# Two Helices Against a DUF1722 Protein: Reading the Interface

The target is a DUF1722 domain-containing protein from Paenibacillus, and the sequence shown may be only one domain of it. Every structure and every outcome described here is a computed prediction, not a laboratory measurement.

Target sequence: MWEVMCEAKNNWQPDSEQIALKQSKKQAEQFWASNKYDVMARGYASYKQISARYRDASTAADYEAAMHSISHTLSVLPYTMKGLRTSVEHMWGYVSKHVHEEERAVFQHIFDTLEWQSETSELEPDAFETAAPLLLLIQEFAIKYDVTYIKQTMANSFPRLAENHQQDHN

The site is mostly helical, with some loop. A greasy patch formed by the target's Ala132, Pro133, Leu136 and Leu137 lies near a second one built from Val106, Ile110, Leu114 and Leu123. Around them sit many acidic residues, among them Glu102, Glu115, Glu119, Glu122, Glu124 and Glu140, with Lys144 as a basic exception.

The binder is a 72-residue minibinder whose two helices both touch the target. The starting design is the first baseline.

Starting design: SKREKLVRALIKRVIADIELLTLLTRSYEREGEEYTREMIERQSRFLIRSIRKLRRNIILLRREIRERRRRS

This is the structural model for those sequences.
Amino acid sequence: MWEVMCEAKNNWQPDSEQIALKQSKKQAEQFWASNKYDVMARGYASYKQISARYRDASTAADYEAAMHSISHTLSVLPYTMKGLRTSVEHMWGYVSKHVHEEERAVFQHIFDTLEWQSETSELEPDAFETAAPLLLLIQEFAIKYDVTYIKQTMANSFPRLAENHQQDHN
Amino acid sequence: SKREKLVRALIKRVIADIELLTLLTRSYEREGEEYTREMIERQSRFLIRSIRKLRRNIILLRREIRERRRRS
Repeated sequence: MWEVMCEAKNNWQPDSEQIALKQSKKQAEQFWASNKYDVMARGYASYKQISARYRDASTAADYEAAMHSISHTLSVLPYTMKGLRTSVEHMWGYVSKHVHEEERAVFQHIFDTLEWQSETSELEPDAFETAAPLLLLIQEFAIKYDVTYIKQTMANSFPRLAENHQQDHN
Repeated sequence: SKREKLVRALIKRVIADIELLTLLTRSYEREGEEYTREMIERQSRFLIRSIRKLRRNIILLRREIRERRRRS
């Protein structure tokens, strides 16, 4: 009797909680990878806060809460020039070593041309439109040079880049 | 003025948008990739919006200049 119970324990499969945790973690990590630079583009503080939630997560509920905070951030925080600059710089760090010198020079010229800290943002407050050409160029290069991490991340983030969702004229 | 600074920045932005569109067009001519064609279409829309934004701010700048001259 006792040995049969011990053998059953030795042949034990992961319980439903272990399976649920593993699935929750995988889903949450994929969700973060798909959205981290979109979050960063809204504010580096939000990126760091969510990143810390992932680092400290140990239960399925922790991962679910982390995903919720991502969705909340994406729904309520606007893009900022400072956040977009930081996000562009981070993504460019993955891409820049794979492009040709001419392409790198064009990227750098456009980057240097933009008014990242302009007080004029009060008059034209759409930060995303300001940075959009650099985001587009990073996406083009990630696809062209098969920079997998950035290609996958950008395929599911920055939805305004993929579609003309800007407000109509006026 | 802030408006004047914005107009100058928007001119630089339109030039940058054209440079990016040129890069994408050359890439498409060379390689013919569908994703590059899609990016050309998206960038063309961004360029049009940048030009409209520049035009709007030039109109507003001219109004501001006229108002300053009238008050002086």

## Helix 1's greasy stripe and its charged tip

What happens if a leucine in the middle of helix 1 becomes a larger aromatic? The mutation is L20Y, and in the baseline Leu20 nestles against the target's Pro133, Leu136 and Leu137. Predicted affinity is lower, so the baseline stands. The variant has no reliable predicted pose, so its new contacts can't be read. A likely reason is that tyrosine brings extra bulk and a polar hydroxyl to a greasy spot that leucine suits.

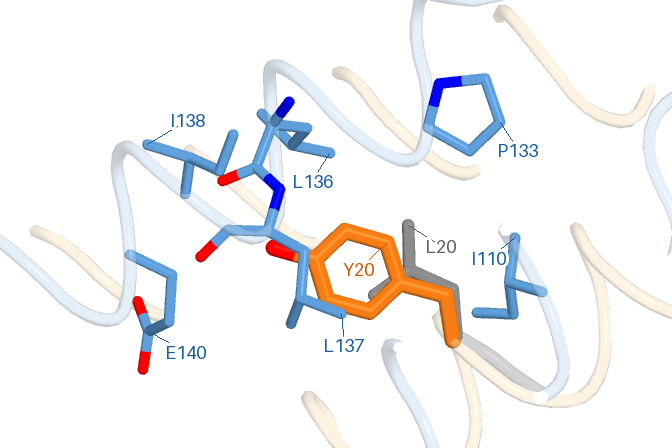
L20Y with the target's Pro133, Leu136 and Leu137; the old side chain is gray, the new one orange and the target's residues blue. Here and below, any dashes link polar atoms that lie close in one sampled model; some don't hold up in repeat predictions, and the text doesn't count them.

Near the start of helix 1, the binder's Arg3 rests on the target's Leu123. Would a tyrosine serve as well there, as in R3Y? The calculation strongly disfavors it, and Arg3 stays. Again the model offers no trustworthy pose. The loss of a positive charge close to several target glutamates may be part of the cause.

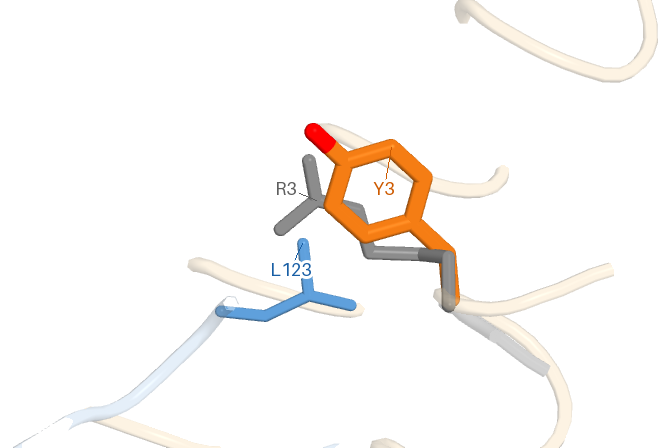
R3Y beside the target's Leu123.

On helix 2, the binder's Gln43 lies against the target's Leu136. Does Q43K, which adds a positive charge, help at this acidic site? It is predicted to weaken binding, and the baseline is unchanged. No dependable pose shows where the lysine goes, but a charged group is probably a poor match for the greasy leucine next to it.

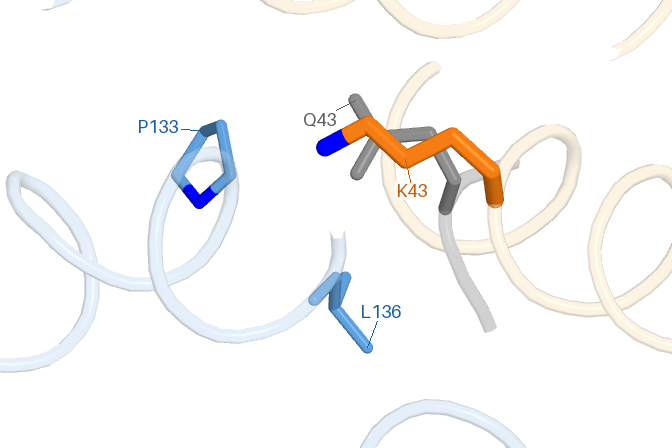
Q43K near the target's Pro133 and Leu136.

The binder's Lys2 touches the target's Glu119 and forms a salt bridge with Glu122. How does K2F, trading charge for an aromatic ring, compare? It is expected to reduce affinity, so Lys2 remains. The variant's pose is too uncertain to interpret, though phenylalanine clearly cannot replace the salt bridge, which probably matters.

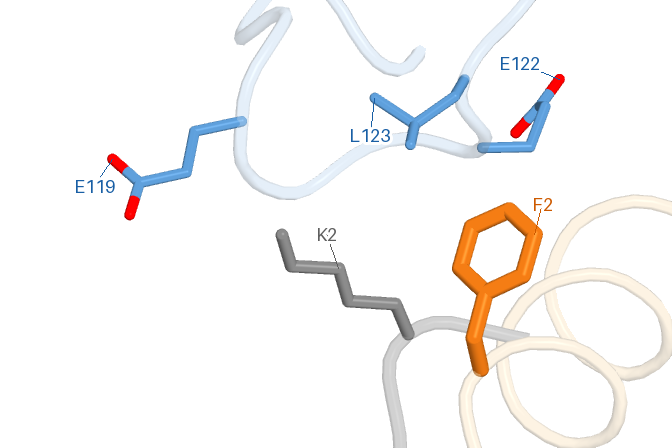
K2F with the target's Glu119, Glu122 and Leu123.

Leu6 of the binder sits among the target's Thr120, Leu123 and Glu124, a mixed setting. Could the polar side chain of L6Q fit it? Predicted affinity drops, and the leucine is kept. The new contacts cannot be judged without a credible pose. The likeliest loss is greasy contact with Leu123, which glutamine makes less well.

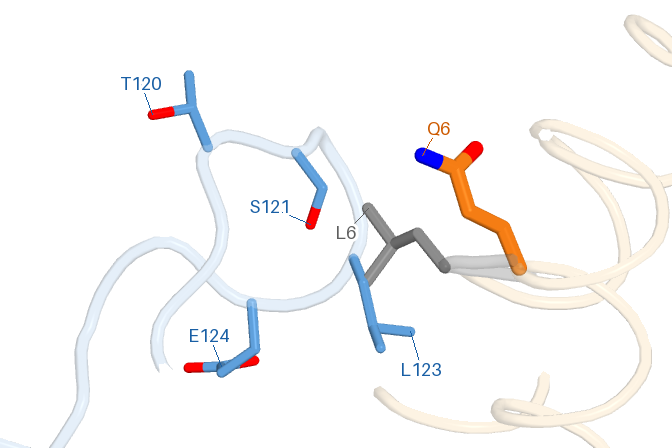
L6Q near the target's Thr120, Leu123 and Glu124.

## Around the turn between the helices

At the end of helix 1, just before the turn, the binder's Glu31 comes only loosely near the target's Lys144. E31D keeps the charge and shortens the side chain. Can so small a mutation matter? It is predicted to strengthen binding by a large margin, and E31D joins the baseline. Yet Asp31 itself has no lasting contact with the target. The whole pose shifts: the binder's Leu20 now meets Val106, Leu23 meets Glu102 and Tyr35 meets Lys144, while Arg13 loses contacts with Glu129 and Thr130, and Leu20 leaves Pro133. These exchanges do not explain the size of the gain.

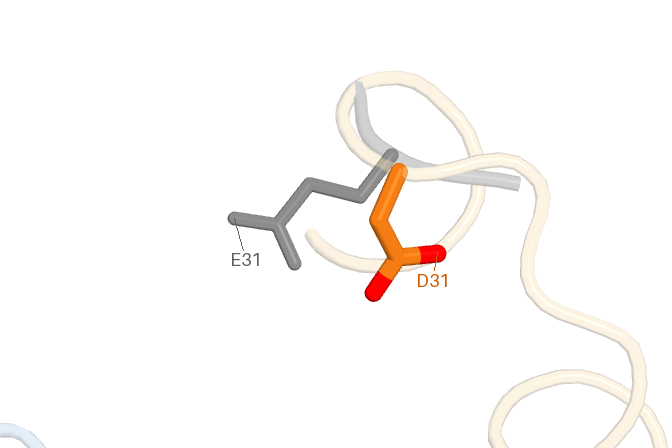
E31D, with the old binder laid onto the new pose; no target residue is close enough to be drawn.

Now two mutations come together, K2W and R45S. Lys2 holds its place by the target's Glu119 and Glu122, while Arg45 on helix 2 has only loose contact with the target's His165 and His169. What should the pair do? The calculation disfavors it heavily, and neither mutation is kept. No pose is reliable enough to show why, and the two effects cannot be separated. Losing the positive charge at position 2 is a plausible contributor, since K2F also fared worse.

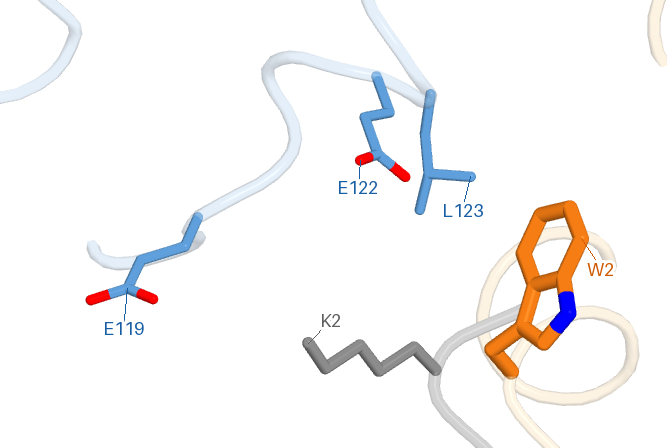
K2W near the target's Glu119, Glu122 and Leu123.

Tyr35, at the start of helix 2, hydrogen-bonds to the backbone of the target's Glu140 and also touches Ile143 and Lys144. With a glutamate so near, is Y35R an improvement? Predicted affinity is far lower, and Tyr35 stays. Arg35 does form a salt bridge with Glu140 and still reaches Ile143. It is probably hurt by sitting near Lys144, which carries the same positive charge.

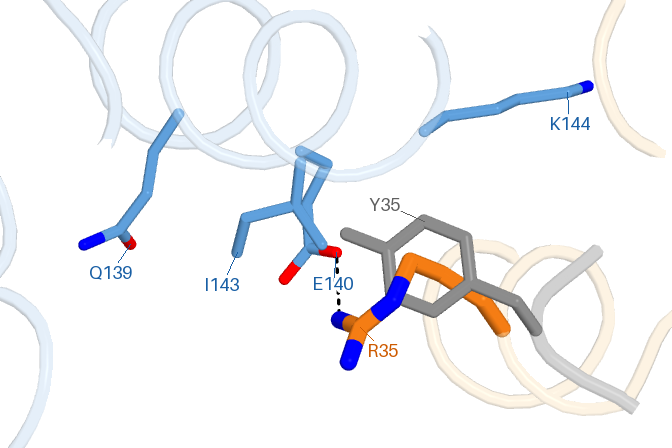
Y35R with the target's Glu140, Ile143 and Lys144.

The next variant joins T36V to F46Y, both on helix 2. Thr36 only grazes the target's Lys144, whereas Phe46 is set against Ala132, Pro133 and Leu136. Does one added hydroxyl at position 46 matter, alongside the change at 36? The pair is predicted to weaken binding greatly, and the baseline holds. Tyr46 keeps only Ala132, Val36 touches nothing lasting, and the pose moves. The polar hydroxyl may suit the greasy patch badly, but the two mutations were never tested apart.

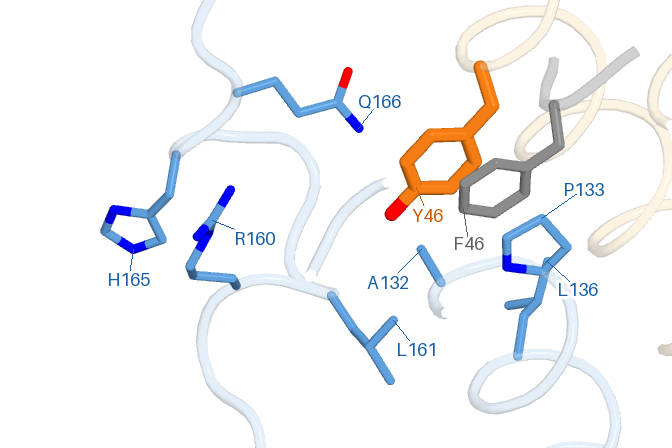
F46Y near the target's Ala132, Pro133, Leu136 and Leu161.

If arginine is a poor choice at position 35, what about a flexible, uncharged side chain? Y35M removes the ring and the hydrogen bond to the backbone of the target's Glu140. Predicted affinity is essentially unchanged, so Tyr35 is retained. Met35 still touches Glu140, Ile143 and Lys144. An uncharged side chain of good size seems to be enough here, with the hydrogen bond dispensable.

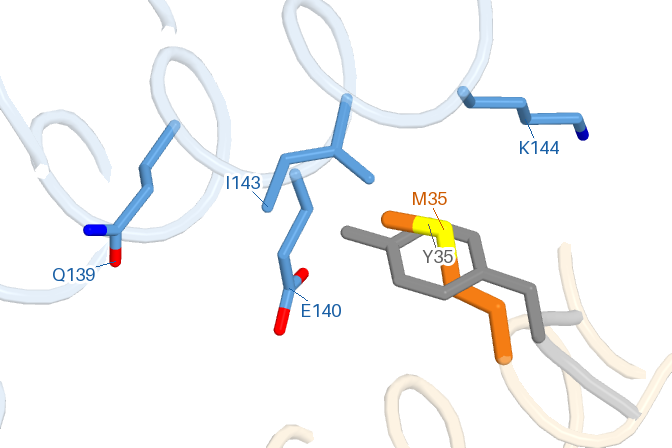
Y35M with the target's Glu140, Ile143 and Lys144.

## The far half of helix 2 and the middle of helix 1

Lys53 of the binder, well inside helix 2, lies against the target's Glu124. What would K53P do? It is expected to reduce affinity severely, and the lysine stays. Pro53 has no lasting target contact, and the pose shifts, with contacts lost by Arg3, Leu6 and Arg13 and a few others gained. Proline tends to disrupt helices, which probably costs more than the one lost contact.

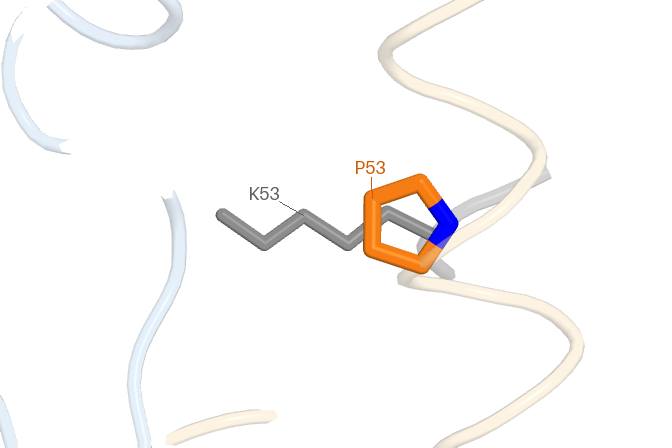
K53P, with the old binder laid onto the new pose; no target residue is close enough to be drawn.

Asp17, midway along helix 1, is only loosely near the target's Ile110. Would D17F, a large greasy ring in place of a charge, be welcome? Predicted affinity is higher, and D17F enters the baseline. Phe17 settles against the target's Leu114 and Pro133. In the shifted pose, the binder's Lys12 also pairs with Glu115 and Arg13 with Glu124, though Leu20 gives up Val106. Greasy contact replacing a charge beside greasy residues is the likely benefit.

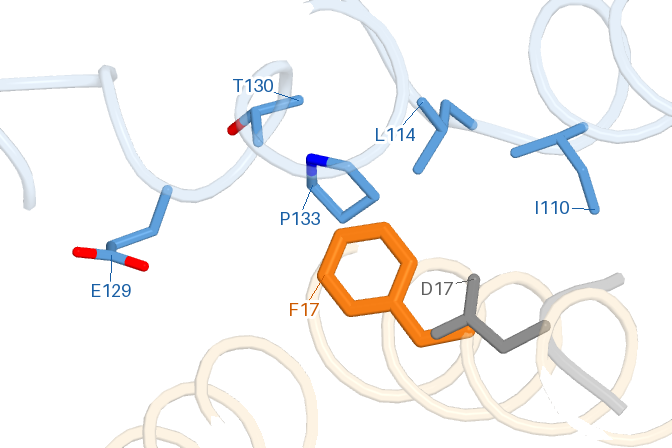
D17F near the target's Ile110, Leu114 and Pro133.

Further along helix 2, the binder's Arg56 hydrogen-bonds to the backbone of the target's Asn170. Is that bond worth much? R56H tests it. The calculation sees almost no difference, so Arg56 is left in place. His56 has no lasting contact with the target, which suggests that the arginine's bond at this edge adds little.

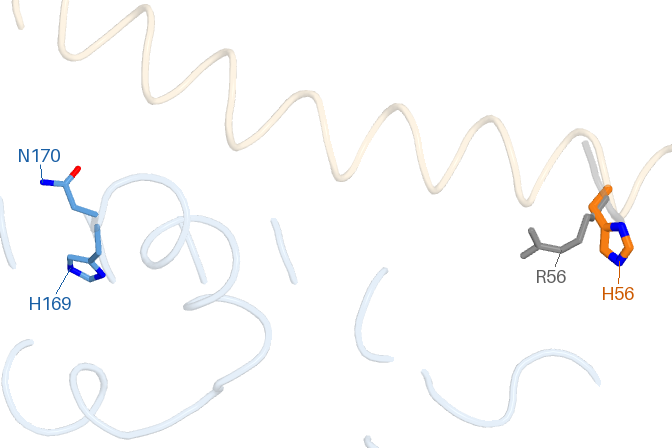
R56H with the target's His169 and Asn170.

## Along helix 2, and back to helix 1

Met39 of the binder touches the target's Glu140. What is lost when M39A trims it to a stub? Very little, by prediction: affinity comes out about level, and the baseline does not change. Ala39 just grazes Glu140. Elsewhere the binder's Leu23 gains Glu102 and Glu103, while Arg3, Lys5 and Leu6 each lose a contact. Those shifts may offset one another, so the methionine's own worth stays unclear.

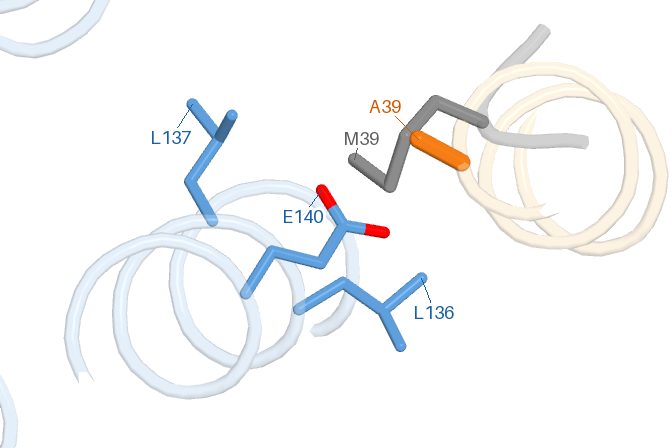
M39A near the target's Leu136, Leu137 and Glu140.

Arg52 makes no lasting contact with the target in the current baseline. Can R52Y put the position to use? Tyr52 is predicted to do neither better nor worse, and Arg52 remains. The ring does reach the target's His169, but one more contact at the edge apparently adds nothing noticeable.

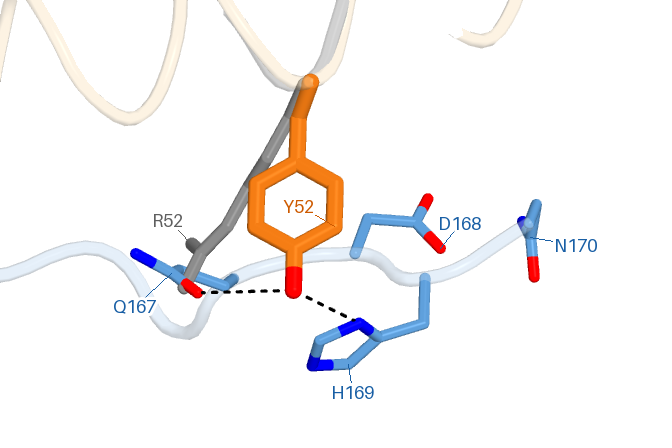
R52Y with the target's Asp168, His169 and Asn170.

The binder's Arg49 lies against the target's Glu129. Since R49K keeps the positive charge, does the shape of the side chain matter? Hardly, it seems: predicted affinity is about the same, and the arginine is kept. Lys49 has only slight contact with Glu129 and Asn164. Keeping the charge may be why the swap is tolerated.

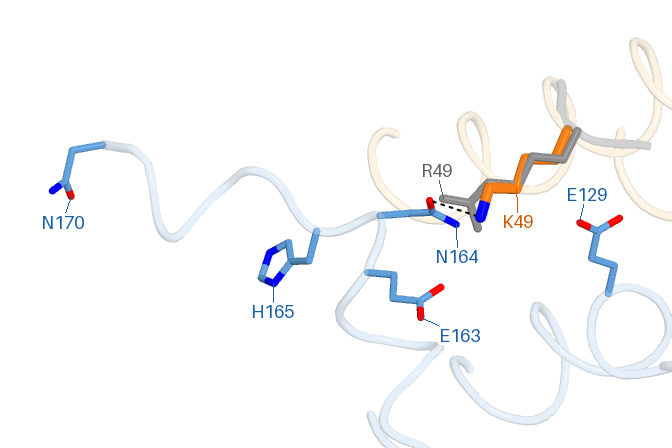
R49K near the target's Glu129, Asn164 and His165.

Finally, L23F and T25I arrive together on helix 1. Leu23 meets the target's Val106, and Thr25 has no lasting contact. Is a bigger greasy pair an advantage? It is favored by the calculation, and both mutations are carried forward. Phe23 spans Glu102, Glu103 and Val106, while Ile25 still touches nothing on the target. The wider reach of Phe23 is a plausible reason, but no variant separates the two.

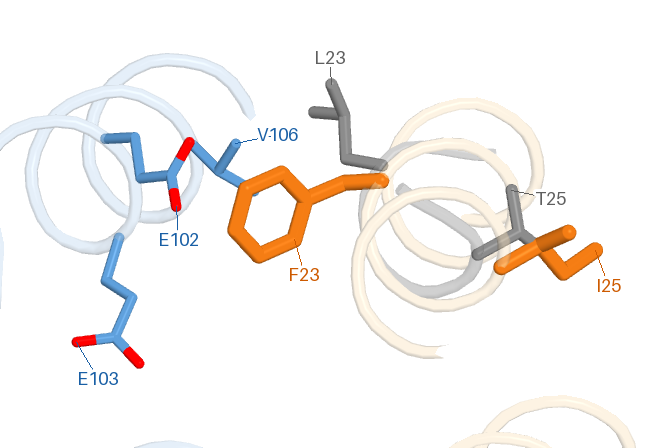
L23F and T25I with the target's Glu102, Glu103 and Val106.

The overall best is therefore this last design, carrying E31D, D17F, L23F and T25I, with far higher predicted affinity than the starting design.

Final design: SKREKLVRALIKRVIAFIELLTFLIRSYERDGEEYTREMIERQSRFLIRSIRKLRRNIILLRREIRERRRRS

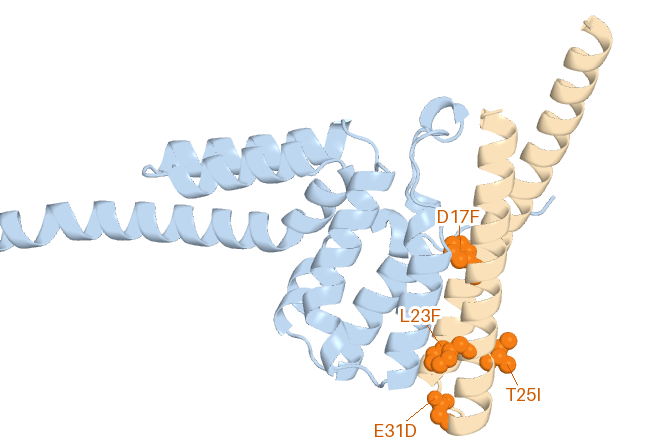
The whole final complex, target pale blue and binder pale orange, with the side chains that differ from the start as orange spheres.

## What this target wants from a binder

The predictions favor a greasy stripe on helix 1, framed by positive charge. Leucine suits positions 6 and 20, facing the target's Leu123 and its Ile110 and Leu137; glutamine at 6 and tyrosine at 20 both do worse. Phenylalanine is favored at 17, against Leu114 and Pro133, and at 23, against Val106, although the gain at 23 is shared with T25I. Phe46 covers Ala132, Pro133 and Leu136, and changing it to tyrosine is best avoided, with the caution that T36V came along.

Positive side chains at 2 and 3 suit the acidic rim, and aromatic replacements there are disfavored. Charge is not a cure-all, however: lysine at 43 and arginine at 35 both lower predicted affinity, while tyrosine or methionine serves at 35. Proline at 53 should be avoided, because the helix probably needs to stay intact.

Positions 39, 49, 52 and 56 tolerate the changes tried, so they offer room for other design goals. Aspartate at 31 is strongly favored, for reasons the contacts do not reveal.